Target, an AraC family transcriptional regulator from Escherichia coli: MLQRMTINAILKYIEDNIESVRVDINKLVRYSGYSRRYLQLLFKKHMGKTLGEYIQLRRVTRAAVLLRLTKLSINSVSERLLYDSQQTFTREFKKHTGYTPLQYRKMVYGFFSKNNRL

Starting antibody Fv: VH: QVQLQETGGGLVQPGASMKLSCKASGFTDTYSAMYWVRQRPGQGLEWVAWIFYDDGETDYNDKVKGRATITRDTSSNTAYLQMSSLTSEDTAVYYCARFEYGKAYWGQGTTVTVSS VL: DIVLTQTPLTLPVSPGQRATISCRASQSSFGLLDDFLQWYQQKPGQPPKLLVYWTNILASGVPARFSGSGSGTDFTLTIHPVEPEDFATYFCQQIFNLPLTFGGGTKLEIK

HC and LC mark the antibody's heavy and light chains, each numbered sequentially; residues without a prefix belong to the target. All structures and binding effects here come from computer models and their evaluation, with nothing measured.

The site is largely helical. In the starting complex, the heavy chain meets T61, V65 and the T70–L72 loop, with HC D55 and HC E57 forming salt bridges to K71. The light chain covers R58 through L69 and reaches Y104, M107 and Y109. Each mutant is compared with the parent, the best design up to that point.

## Mutant 1: HC Y53L + HC F99Q

HC Y53 in CDR-H2 and HC F99 in CDR-H3 make no consistent contact with the target. The mutant ranks lower, and the parent stays.

No reliable pose emerges, so contacts cannot explain the drop. One or both aromatics may support the binding loops from within.

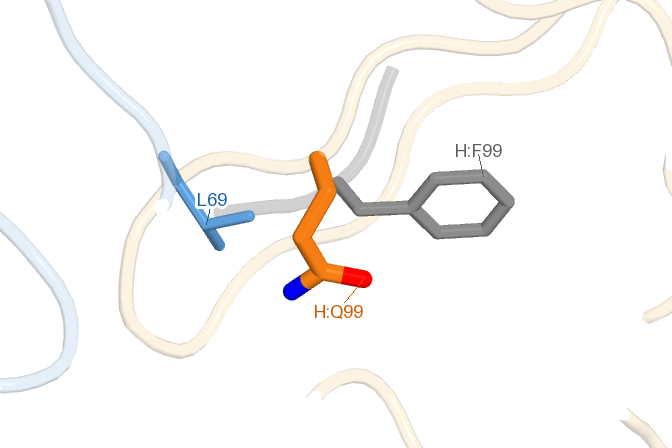
HC F99Q near target L69, with the old side chain gray, the new one orange and target residues blue, as in all close-ups. Only one of the repeated predictions is pictured each time, with dashes for its possible hydrogen bonds; the discussion ignores those that don't recur across predictions.

## Mutant 2: HC S32W + LC D35L

HC S32 in CDR-H1 only grazes L69 and T70, while LC D35 in CDR-L1 rests against T61. Predicted affinity rises, and both substitutions carry forward.

HC W32 lies across V65, L66, L69 and T70, a mostly nonpolar patch that an indole can cover far better than a serine. LC L35 has no stable contact, though removing a carboxylate from the interface could help. Elsewhere, LC I57 reaches L11 and HC Y31 loses its backbone hydrogen bond to K71. The tryptophan is the likelier contributor, but is not tested alone.

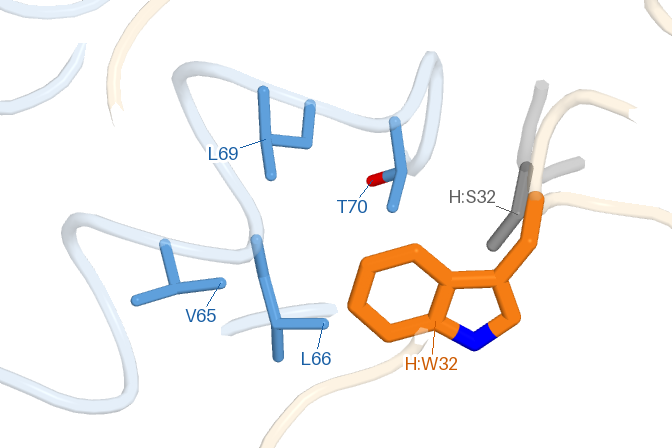
HC S32W with target V65, L66, L69 and T70.

## Mutant 3: LC D34Y + LC F36I

In CDR-L1, LC D34 has no lasting target contact, and LC F36 packs against T61, A64 and V65. This pair ranks higher and becomes the parent.

Both new side chains touch lightly: LC Y34 at Y54, T61 and L118, and LC I36 at T61 and V65. The gains lie elsewhere. LC Y53 hydrogen-bonds to K12, LC W54 hydrogen-bonds to E15, and LC I57 packs on K12. A reshaped CDR-L1 may let this neighboring region settle against the target's N-terminal helix, outweighing lost packing at M107 and R68.

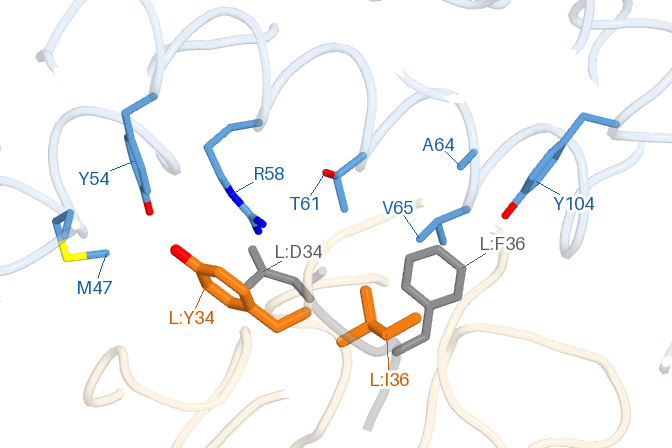
LC F36I and LC D34Y, with target residues including Y54, T61, A64 and V65.

## Mutant 4: LC Y53K + LC L100K

Framework residue LC Y53 hydrogen-bonds to K12, and LC L100 in CDR-L3 packs on L69. Predicted affinity falls sharply, so neither is kept.

LC K53 forms a salt bridge with D16 but sits close to the like charge of K12, and LC L58 loses its contacts with N8. LC K100 still lies against L69. Putting a charge on that hydrophobic surface is plausibly costly, though this pair cannot separate the two effects.

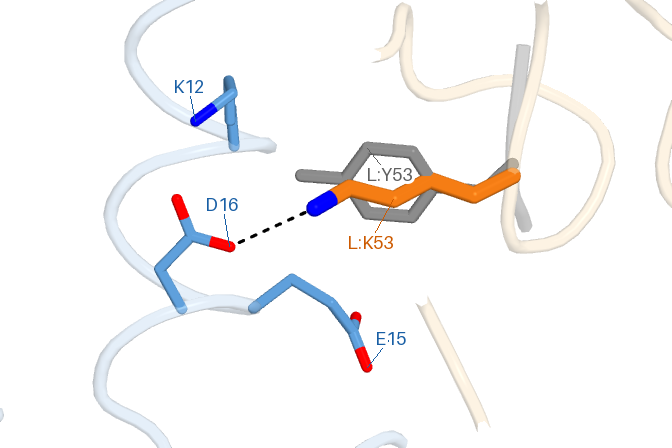
LC Y53K with target K12, E15 and D16.

## Mutant 5: HC D54S + LC G31L

HC D54 in CDR-H2 makes no regular contact, and LC G31 in CDR-L1 just brushes N115. The ranking is essentially unchanged, and the parent is retained.

HC S54 skims K71, while LC L31 packs on Y104 and M107. That added packing may be offset by losses: HC W32 leaves V65, and LC L58 leaves N8.

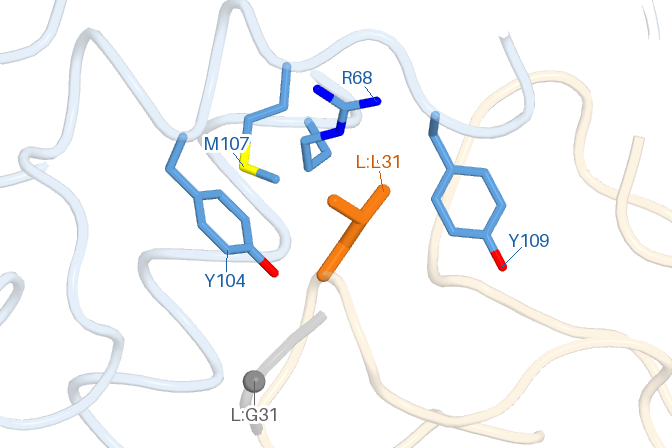
LC G31L with target R68, Y104, M107 and Y109, the old binder overlaid on the new pose.

## Mutant 6: LC L33I + LC I57N

LC L33 in CDR-L1 packs on L118; LC I57 in CDR-L2 lies against L11, K12 and E15. The mutant ranks lower and is set aside.

LC I33 only grazes L57, and LC N57 keeps just faint contact with the isoleucine's three partners. Hydrogen bonds from LC W54 to E15 and HC Y101 to E19 also vanish. A polar amide probably suits L11 and the aliphatic stems of K12 and E15 less well, although LC L33I may share the cost.

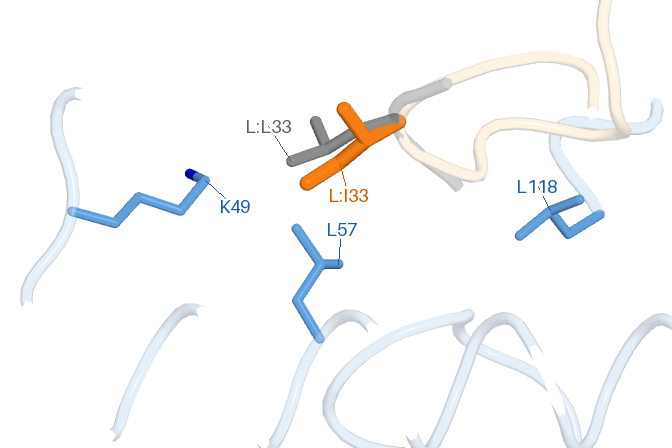
LC L33I with target K49, L57 and L118.

## Mutant 7: LC F30W + LC Y53W

LC F30 in CDR-L1 packs on R68, Y104, Y109 and F112, with a backbone hydrogen bond to Y104. LC Y53 hydrogen-bonds to K12. Predicted affinity holds about level, and the parent stands.

LC W30 retains only F112, LC W53 packs on E15, and LC Y34 gains a hydrogen bond to R58. The larger rings seem to trade contacts without net benefit.

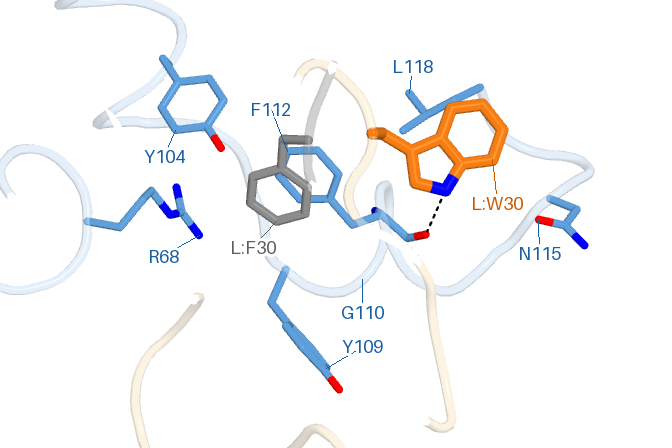
LC F30W, with target residues including R68, Y104, Y109 and F112.

## Mutant 8: HC D54S + LC I57R

HC D54, without a steady partner, is replaced along with LC I57, which packs on L11, K12 and E15. Here predicted affinity falls, and both substitutions are dropped.

HC S54 again skims K71. LC R57 forms a salt bridge with D16 and a hydrogen bond to the E15 backbone, but it leaves L11 and approaches the positive R62. The pose shifts, and HC Y31 loses T70 and R80. Since HC D54S was tolerated in mutant 5, the arginine is the likelier cause.

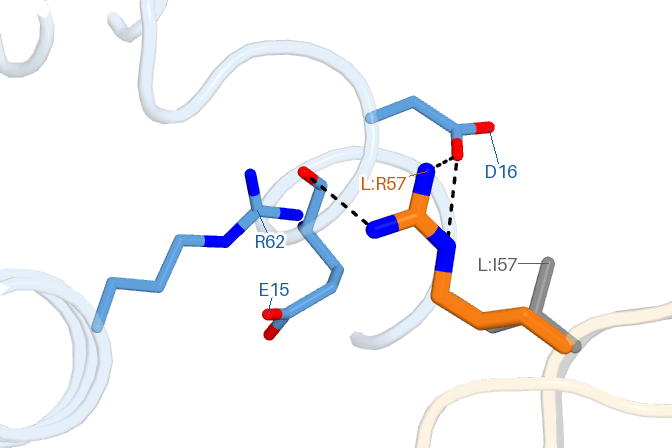
LC I57R with target E15, D16 and R62, the old binder overlaid on the new pose.

## Mutant 9: LC L58F + LC F96W

LC L58 in CDR-L2 packs on N8 and hydrogen-bonds to it through the backbone. LC F96 in CDR-L3 lightly touches R68 and L69. The mutant ranks about even with the parent, which remains.

LC W96 packs on Y104 and Y109, whereas LC F58 only brushes N8 and K12. Both LC Y53 and LC S60 lose hydrogen bonds to K12. Better aromatic packing at one edge may cancel a looser fit at the other.

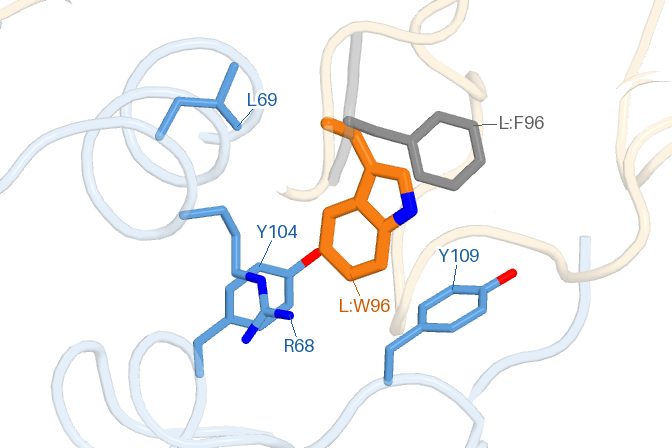
LC F96W with target R68, L69, Y104 and Y109.

## Mutant 10: LC Y53R + LC N56Y

LC Y53 hydrogen-bonds to K12, and LC N56 in CDR-L2 sits loosely by N8, L11 and M47. Little changes in predicted affinity, and the pair is not adopted.

LC Y56 finds no stable partner. LC R53 behaves like the earlier lysine, pairing with D16 while lying near K12. A positive charge is thus tolerable here, which points toward LC L100K as the main problem in mutant 4.

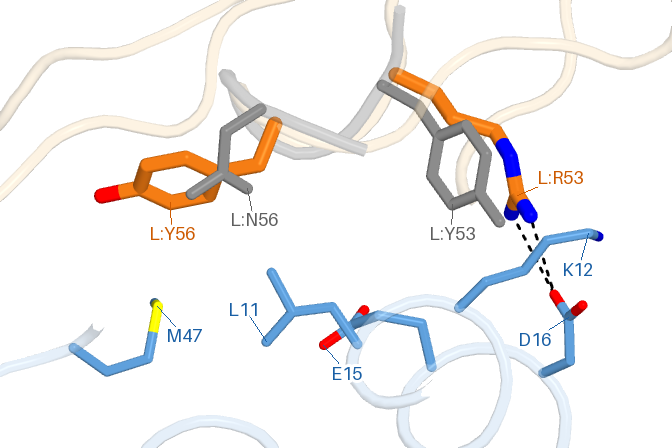
LC Y53R and LC N56Y with target L11, K12, E15, D16 and M47.

## Mutant 11: LC I36M + LC L100Y

LC I36 lightly contacts T61 and V65, and LC L100 packs on L69. The result ranks far lower and is discarded.

The complex has no dependable pose to inspect. Both mutants that replace LC L100 fare very poorly, suggesting that the space beside L69 suits a compact aliphatic side chain, but each includes a second substitution.

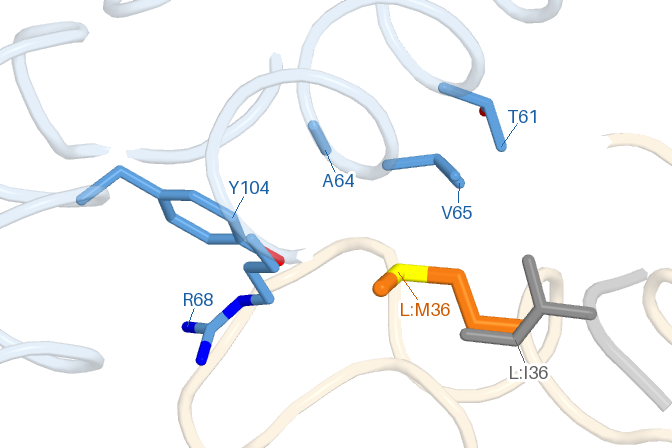
LC I36M with target T61, A64, V65, R68 and Y104.

## Mutant 12: HC F52A + LC I57Y

HC F52 in CDR-H2 covers L69, T70 and K71, while LC I57 lies on L11, K12 and E15. Predicted affinity falls steeply, leaving the parent in place.

Again the pose is too uncertain to read. Alanine would remove most of the packing on the target loop, and tyrosine may be too bulky for the N-terminal helix; either could be responsible.

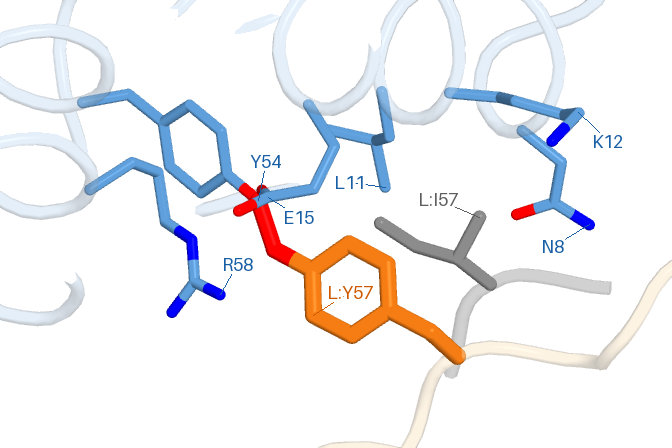
LC I57Y, with target residues including L11, K12 and E15.

## Mutant 13: HC W32L + LC W54E

HC W32 covers V65, L66, L69 and T70. LC W54 in CDR-L2 packs on E15, R58, T61, R62 and V65 and hydrogen-bonds to E15. This mutant ranks much lower and goes no further.

HC L32 merely grazes L69 and T70, and LC E54 keeps only a salt bridge with R58. The pose moves, with HC F52 leaving L69 and HC Y101 leaving E19. An ion pair apparently cannot replace the surface buried by two indoles, though their separate shares are unknown.

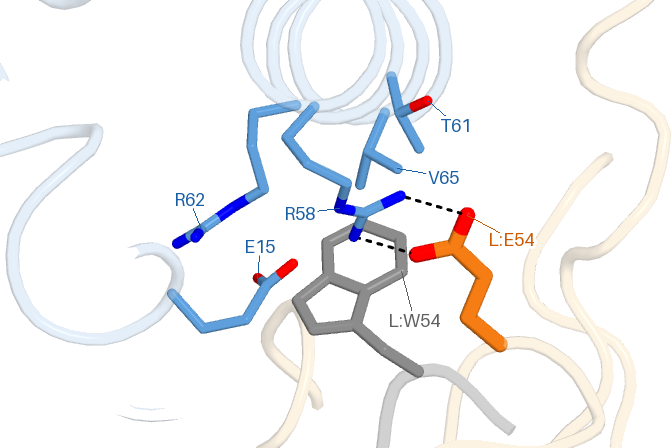
LC W54E with target E15, R58, T61, R62 and V65.

## Mutant 14: HC G102D + LC L33F

HC G102 in CDR-H3 has no persistent contact, and LC L33 packs on L118. Predicted affinity rises, and both substitutions are kept.

HC D102 forms a salt bridge with R62. LC F33 has no stable partner, and the contacts of LC F30 with F112 and LC L58 with N8 are lost. The new charge pair, added without giving up a packing side chain at that position, is the most plausible benefit, although an indirect effect of LC F33 remains possible.

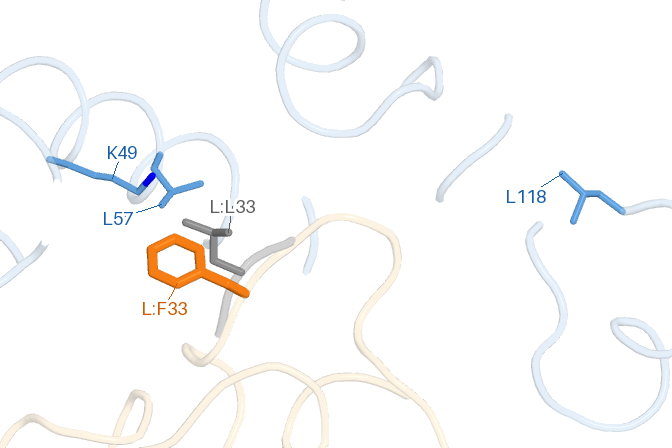
LC L33F with target K49, L57 and L118.

## The final design

Mutant 14 is the best overall, carrying HC S32W + HC G102D + LC L33F + LC D34Y + LC D35L + LC F36I. It ranks far higher than the start, and its modelled interface has moderate confidence.

Final sequence: VH: QVQLQETGGGLVQPGASMKLSCKASGFTDTYWAMYWVRQRPGQGLEWVAWIFYDDGETDYNDKVKGRATITRDTSSNTAYLQMSSLTSEDTAVYYCARFEYDKAYWGQGTTVTVSS VL: DIVLTQTPLTLPVSPGQRATISCRASQSSFGLFYLILQWYQQKPGQPPKLLVYWTNILASGVPARFSGSGSGTDFTLTIHPVEPEDFATYFCQQIFNLPLTFGGGTKLEIK

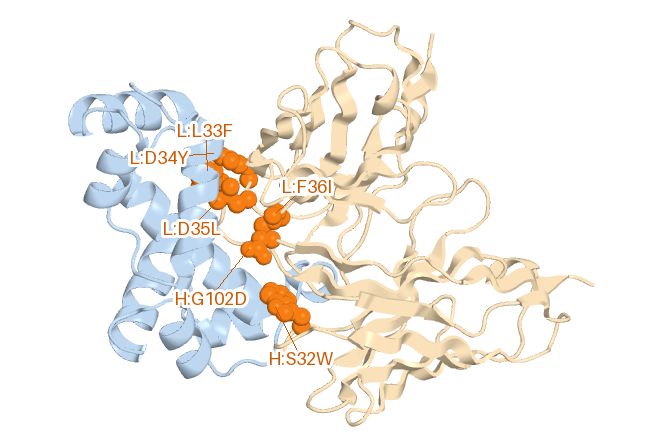
The final complex, target pale blue and binder pale orange, with side chains that differ from the start as orange spheres.

## What the target wants

The predictions favor broad aromatic packing along the helix from R58 to L69 and the loop after it. LC W54 spans R58 to V65 and reaches E15, HC Y101 bridges E19 and R62, and HC W32 and HC F52 cover L69 and T70. Aliphatic side chains appear to suit LC 100 against L69 and LC 57 against L11, K12 and E15. At the edges, HC Y31 meets L72 and R80, while LC F30 and LC F96 meet Y104 and Y109, where larger rings bring no evident gain.

Acidic residues fit opposite the target's positive charges, with HC D55 and HC E57 at K71 and HC D102 at R62. The models argue against shrinking the central aromatics, putting polar or bulky groups at LC 57 or LC 100, and trading established packing for a salt bridge. Because all substitutions come in pairs, these single-position preferences remain inferences.